Target, ATP-dependent Clp protease adapter protein ClpS: MGAAGRESEGAVVSEKKKQTKRPSMYKVLLHNDDYTTMDFVVMVLETIFQKSVEEATLIMLNVHEQGRGVAGIYPRDVAETKVIMVSDLARKNEYPLRCSFEKT

Starting design, a 75-residue minibinder: SQEDYIKKYEEALKKELSYEELKNLLIEIYELKEGLKEKFPGQEFPKKDREFYDFLSTAFRKFLKMLKDNFKLGQ

A model of the two together, with the target as the first chain:
């Protein structure tokens, strides 16, 4: 048990945790393809990654120009969840949009 | 100033612009809108700043339309 910020668990806490851990951060990437529409990419960025329409548009342009774009940066568990959410939504809408994550 | 940007974007809307120029304008507009939100966090904009914010929203949409119309972007 060891990572909690509260300390009073019936004296079970024999030692204060000194290990402050910074979670590894992962960038979540959207990848360009010839079939996924620009509007769908913007909607994904707005809804799953909570970007404003302006920022979502700029990320979408990066995906188009560079082959990929960074949708956000998160701890590993959140990054994995974002990838699954994008993949599920794209498949439901019959788009081949690919999403991945990698350590920053 | 806000007036300098308004004049800049009104003139830019009358020109044929390259893809790079249009993208740079979109980035600049986004940054200006974020700056206003940071300047007035959790509060309504003063009238002049609200008018500028609304102008920037309209300019963004118009430049994006120009970019989409003039450069064959993926669907």
């Amino acid at each position: 048990m060891g990572a909690a910020g509260r300390e009073s668990e019936g004296a079970v806490v024999s030692e204060k945790k000194k290990q402050t851990k910074r979670p590894s951060m992962y960038k979540v990437l959207l990848h360009n393809d010839d079939y996924t529409t620009m509007d769908f990419v913007v909607m994904v960025l707005e809804t799953i990654f909570q970007k404003s329409v302006e920022e979502a548009t700029l990320i979408m342009l990066n995906v188009h120009e560079q082959g990929r774009g960074v949708a956000g940066i998160y701890p590993r568990d959140v990054a994995e969840t974002k990838v699954i959410m994008v993949s599920d939504l794209a498949r439901k809408n019959e788009y081949p949009l690919r999403c991945s994550f990698e350590k920053t | 100033s806000q007036e300098d940007y308004i004049k800049k974007y009104e003139e830019a809307l009358k020109k044929e612009l390259s893809y790079e120029e249009l993208k740079n304008l979109l980035i600049e507009i986004y940054e200006l809108k974020e700056g206003l939100k940071e300047k007035f966090p959790g509060q309504e904009f003063p009238k002049k700043d609200r008018e500028f914010y609304d102008f920037l929203s309209t300019a963004f949409r118009k430049f994006l339309k120009m970019l989409k119309d003039n450069f064959k972007l993926g669907q």

The site on ClpS comprises a helical face running from V53 to E65 and a neighbouring region around N32, T36, M38 and D39. The binder meets it with helix 2 (Y19, K23, I27, Y30, K33), helix 3 (F60, L64, L67, K68) and its C-terminal loop. All structures and binding changes described here are computed predictions, not measurements. Each trial mutates the best binder so far, the working design, and is compared with it.

## Trial 1: F60R

Binder F60, in helix 3, rests against target E54 and T57. Replacing it with arginine is predicted to diminish binding sharply, and the mutation is discarded. No reliable pose emerges, so the cause is uncertain, but a flexible, charged chain may be a poor substitute for a flat ring.

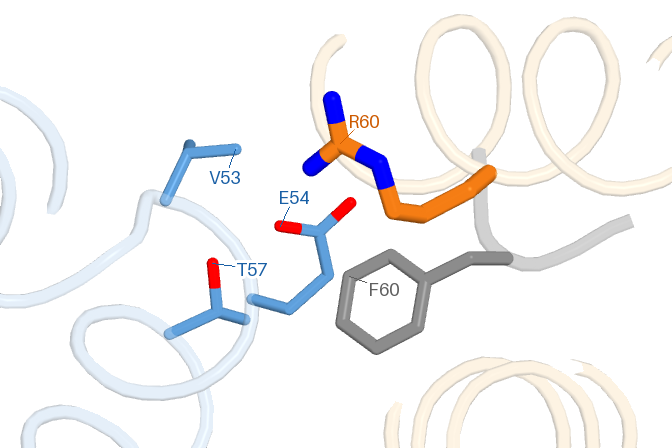
F60R beside target V53, E54 and T57, with the old side chain in gray, the new one in orange and target residues in blue. Each close-up shows one of several predicted models, with close polar atoms joined by dashes; the text counts only contacts that most of the models share.

## Trial 2: L64F

L64, one turn along helix 3, contacts target T57. With phenylalanine here, predicted binding is essentially unchanged, and leucine stays. The ring keeps T57 and also reaches target M60, suggesting room for bulk but little reward for it.

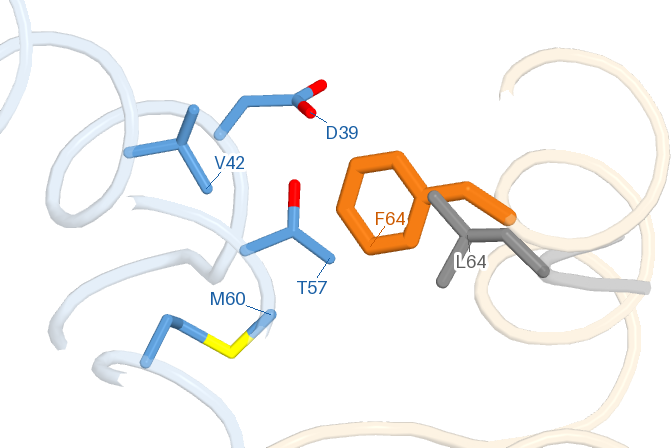
L64F with target D39, V42, T57 and M60.

## Trial 3: L73V

L73, in the binder's terminal loop, lies against target M38 and H64. The valine variant matches the working design in silico and is not adopted. The shorter branch keeps both contacts, while gains around binder Y19 may offset losses elsewhere in helix 2.

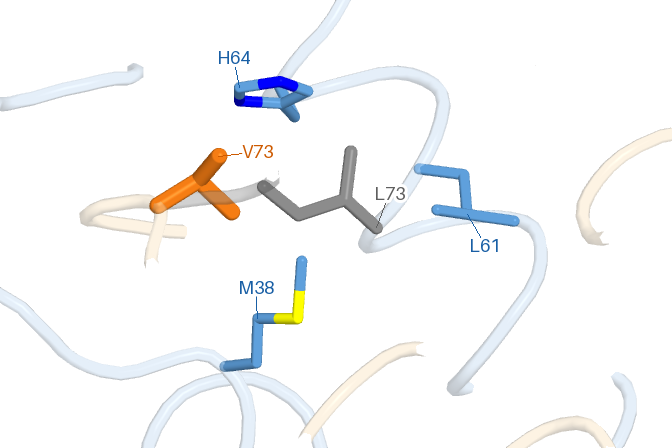
L73V with target M38, L61 and H64.

## Trial 4: Q75L

The binder's last residue, Q75, forms a backbone hydrogen bond with target M38. Q75L outperforms in silico and becomes the working design. Leucine settles among target N32, T36, V41 and V63, and its backbone hydrogen-bonds to target D33, T36 and H64. The gain probably comes from filling this pocket, where the valines offer a nonpolar surface and the polar rim holds the backbone.

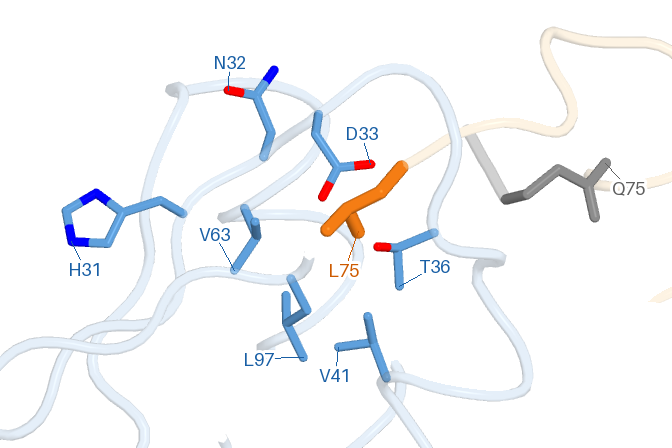
Q75L, with the old binder laid onto the new pose, among target H31, N32, D33, T36, V41, V63 and L97.

## Trial 5: K23I

K23, in helix 2, lies along target L61 and E65 and forms a salt bridge with the latter. Isoleucine underperforms by a wide margin in silico and is dropped. It only grazes those residues, and binder Y19 and L75 lose interactions with target H64. A nonpolar group probably suits the nearby E65 carboxylate poorly.

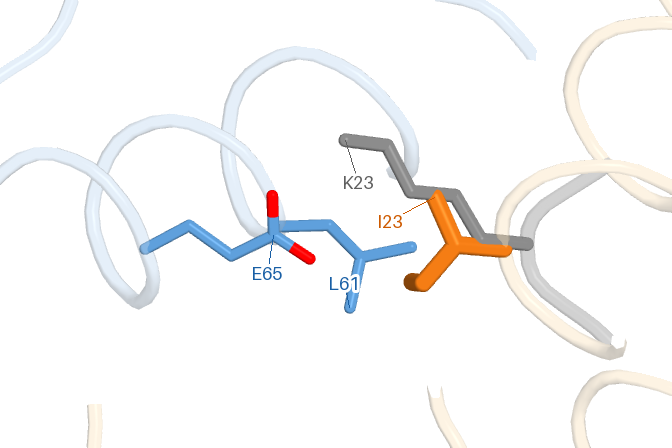
K23I with target L61 and E65.

## Trial 6: G74D

Loop residue G74 sits loosely near target D33, D34, T36, M38 and H64. Aspartate makes no clear difference to predicted binding, so glycine remains. The new residue touches target D34 and makes a backbone hydrogen bond to H64, a benefit perhaps cancelled by adding negative charge near acidic residues.

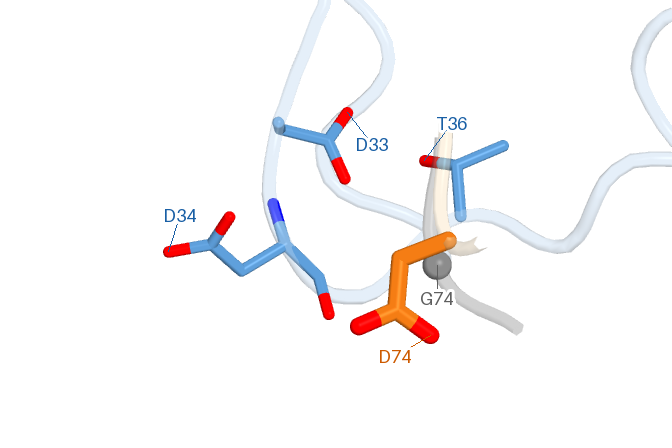
G74D with target D33, D34 and T36.

## Trial 7: K68P

In helix 3, K68 contacts target M38 and pairs with the charge of D39. Proline is predicted to diminish binding greatly and is not kept. It finds no stable partner, the pose shifts, binder L67 leaves target L61, and binder L75 loses part of its hold on the pocket. Proline lacks the amide hydrogen that helices rely on, so backbone distortion is a likely cause.

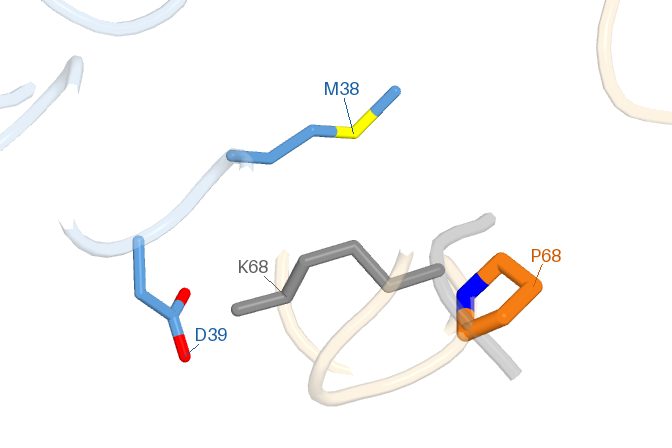
K68P with target M38 and D39.

## Trial 8: Y30F and K72S

Y30, in helix 2, covers target E54, E55 and L58, while loop residue K72 touches target H64 and forms a salt bridge with D34. The double mutant performs on a par with the working design in silico and is set aside. F30 preserves the ring's packing, and S72 contacts target M38 instead. Neither the hydroxyl nor this salt bridge appears essential, although opposing effects could be hidden.

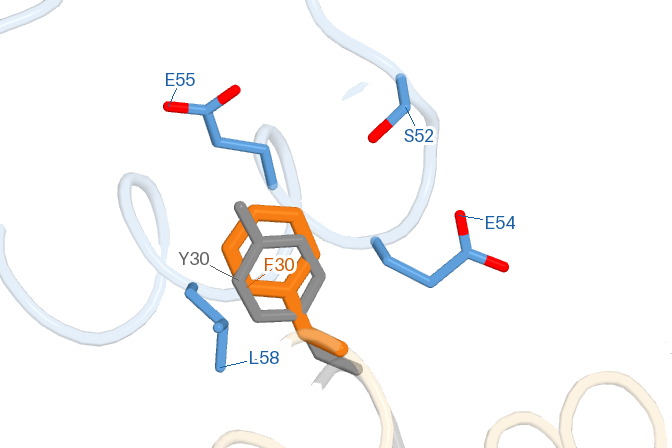
Y30F with target S52, E54, E55 and L58.

## Trial 9: F60L

Leucine replaces the helix 3 ring that sits on target E54 and T57. The variant underperforms severely in silico, and F60 is retained. L60 touches E54 but misses T57. Hydrophobicity alone therefore seems insufficient, and the ring's breadth and shape probably matter.

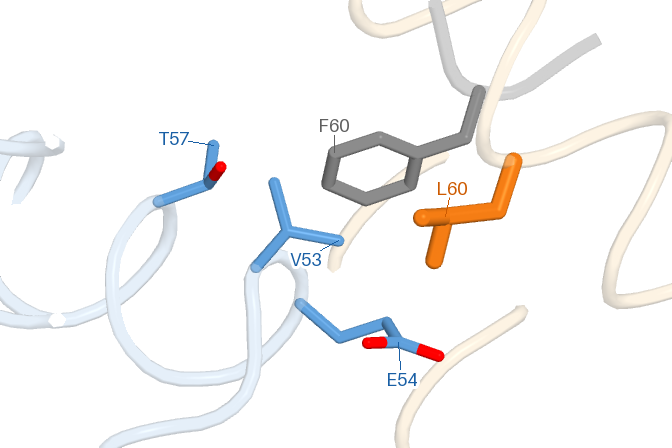
F60L with target V53, E54 and T57.

## Trial 10: K68I and L73F

K68 pairs with target D39 and contacts M38, which loop residue L73 now only brushes. Together the mutations are predicted to boost binding, and both enter the working design. I68 lies against D39 without a salt bridge, F73 meets target H64, and binder Y19 gains target L61. Improved packing may outweigh the lost charge pair, but neither mutation can be credited separately.

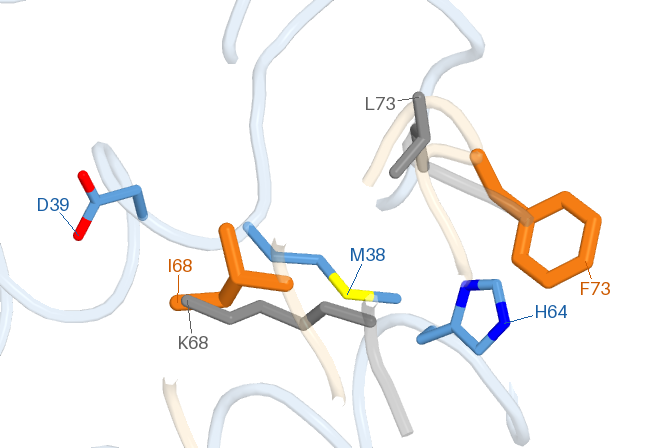
K68I and L73F with target M38, D39 and H64.

## Trial 11: F60T and F71L

F60 now spans target V53, E54 and T57, whereas loop residue F71 makes only marginal contact with target M38. This pair underperforms in silico and is not carried forward. T60 keeps V53 and E54 and hydrogen-bonds to E54, and L71 packs against M38, but binder positions 60 and 64 both lose target T57. That echoes F60L, although the second mutation prevents a firm attribution.

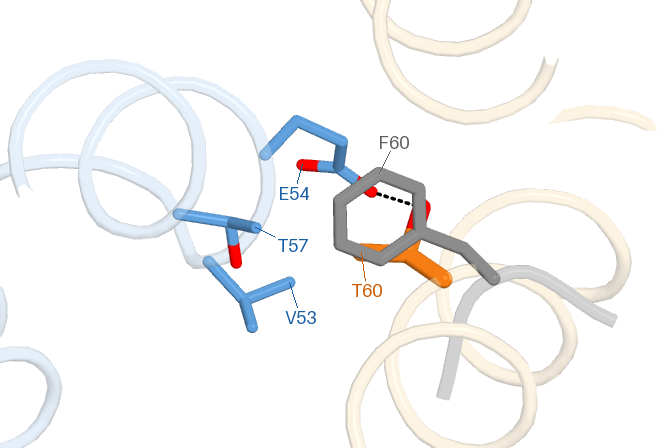
F60T with target V53, E54 and T57.

## Trial 12: K23S and I68V

K23 holds its salt bridge to target E65, and I68 rests on target D39. Predicted binding holds steady with both shortened, and the working design stands. S23 hydrogen-bonds to E65, and V68 still reaches D39. Set beside K23I, this suggests that position 23 needs polarity more than charge, though the surrounding sequence differs.

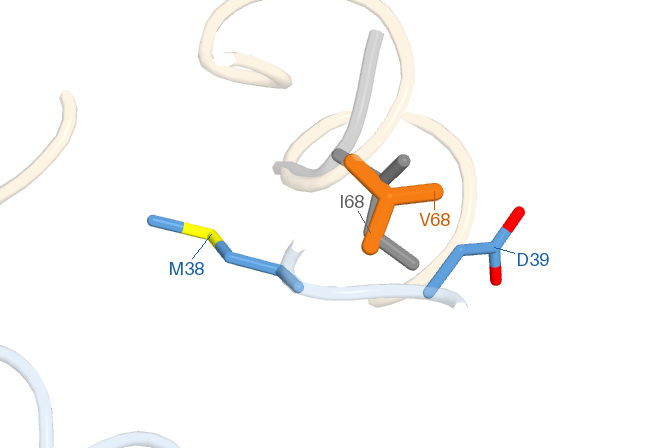
I68V with target M38 and D39.

## Trial 13: I27M and K33N

In helix 2, I27 skims target L58, and K33 packs against target E54 in a salt bridge. The variant neither outperforms nor underperforms in silico, so neither mutation is kept. M27 remains peripheral, and N33 has little contact with E54. This salt bridge may add little, as is common for exposed charge pairs.

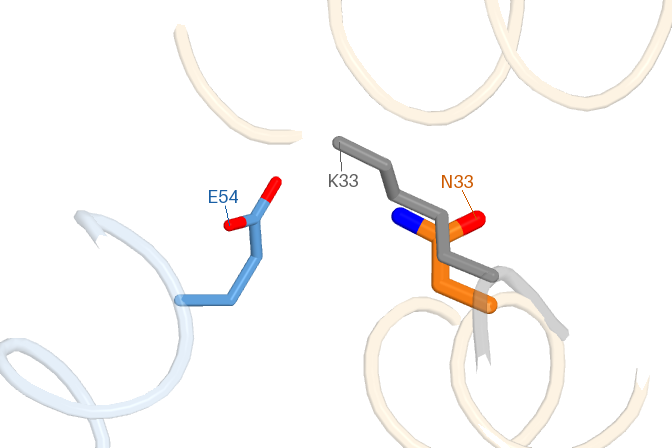
K33N with target E54.

## Trial 14: R61K

Binder R61, in helix 3, leans on target V53. Lysine leaves predicted binding about level and is not adopted. It keeps the charge but makes no lasting target contact, implying that the V53 contact from this position is dispensable.

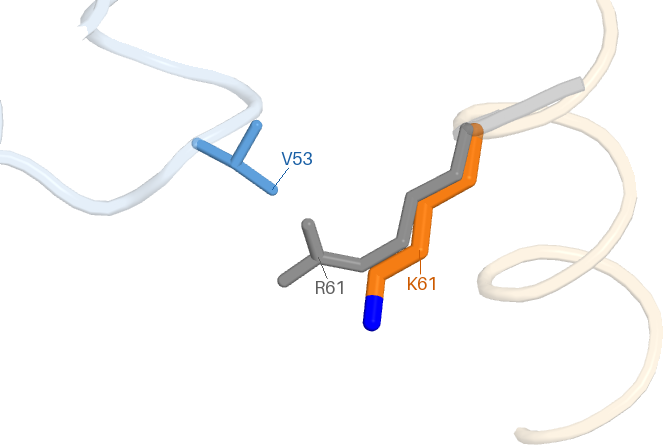
R61K with target V53.

## Trial 15: L75Q

L75 occupies the pocket of target N32, T36, V41 and V63, with backbone hydrogen bonds to D33, T36 and H64. Restoring glutamine is predicted to boost binding, giving a new working design. Q75 only brushes target D34 and H64, while binder K23 and L67 gain packing. In this design, binder F73 fills the pocket and binder G74 makes the backbone bond to target D33. Leucine and phenylalanine may have competed for one site, which would explain why leucine helps only before F73 is present.

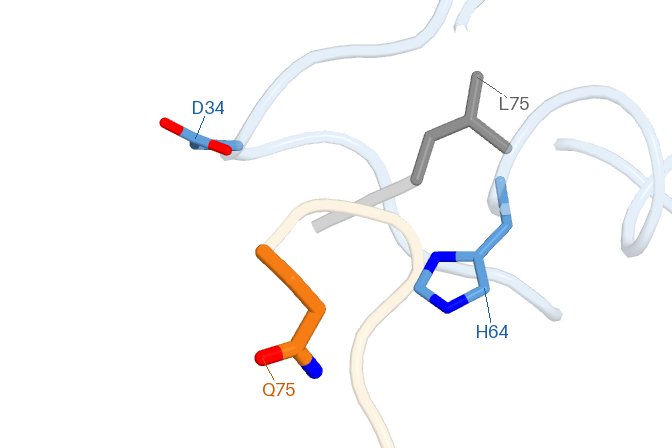
L75Q, with the old binder laid onto the new pose, beside target D34 and H64.

## Trial 16: L67F

L67, in helix 3, bridges target M38 and L61. Phenylalanine is predicted to diminish binding, so leucine stays. The ring keeps both contacts, but binder Y19 loses target L61. Crowding is possible, though the contacts do not fully explain the decline.

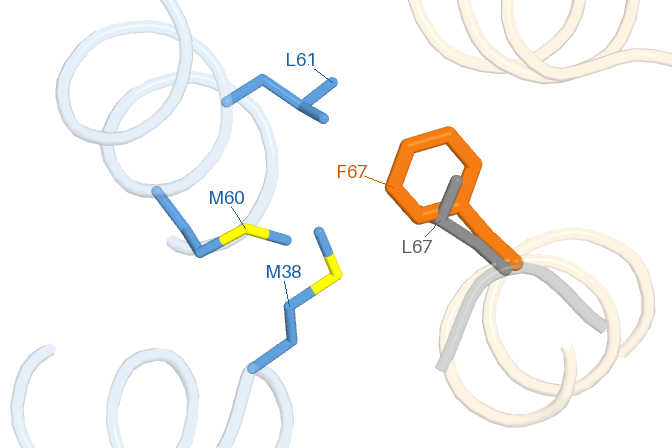
L67F with target M38, M60 and L61.

## Final design

The best design overall comes from trial 15: SQEDYIKKYEEALKKELSYEELKNLLIEIYELKEGLKEKFPGQEFPKKDREFYDFLSTAFRKFLKMLIDNFKFGQ

It differs from the start only by K68I and L73F, yet far outperforms it in silico, with a confidently predicted interface.

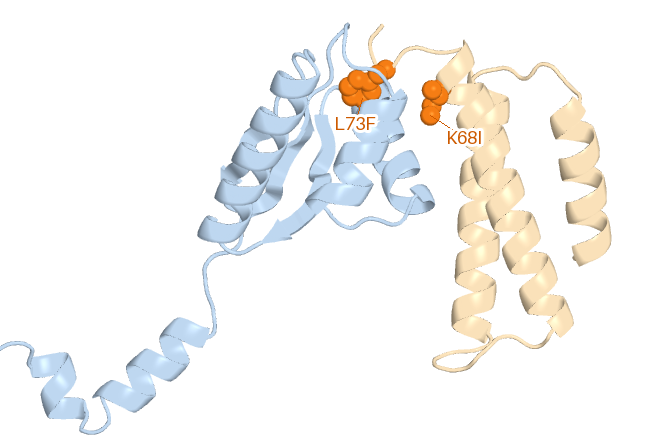
The final complex, with the target in pale blue, the binder in pale orange and side chains that differ from the start as orange spheres.

The predictions favor a single hydrophobic anchor in the target pocket formed by N32, T36, M38, V41, M60, V63 and H64. Phenylalanine at binder position 73 supplies it best, alongside a loop backbone that hydrogen-bonds to target D33 and H64. They also favor binder F60 across target V53, E54 and T57, binder L67 between target M38 and L61, and a polar residue at binder position 23 facing target E65. Binder Y19 and Y30 add aromatic packing along the target helix, while position 68 accepts isoleucine or valine. Salt bridges to target D34, D39 and E54 appear optional.

The changes to avoid, by these predictions, are removing the ring at binder position 60, placing isoleucine at 23, enlarging 67 to phenylalanine, introducing proline at 68, and keeping a rival hydrophobic anchor at 75 once F73 is present.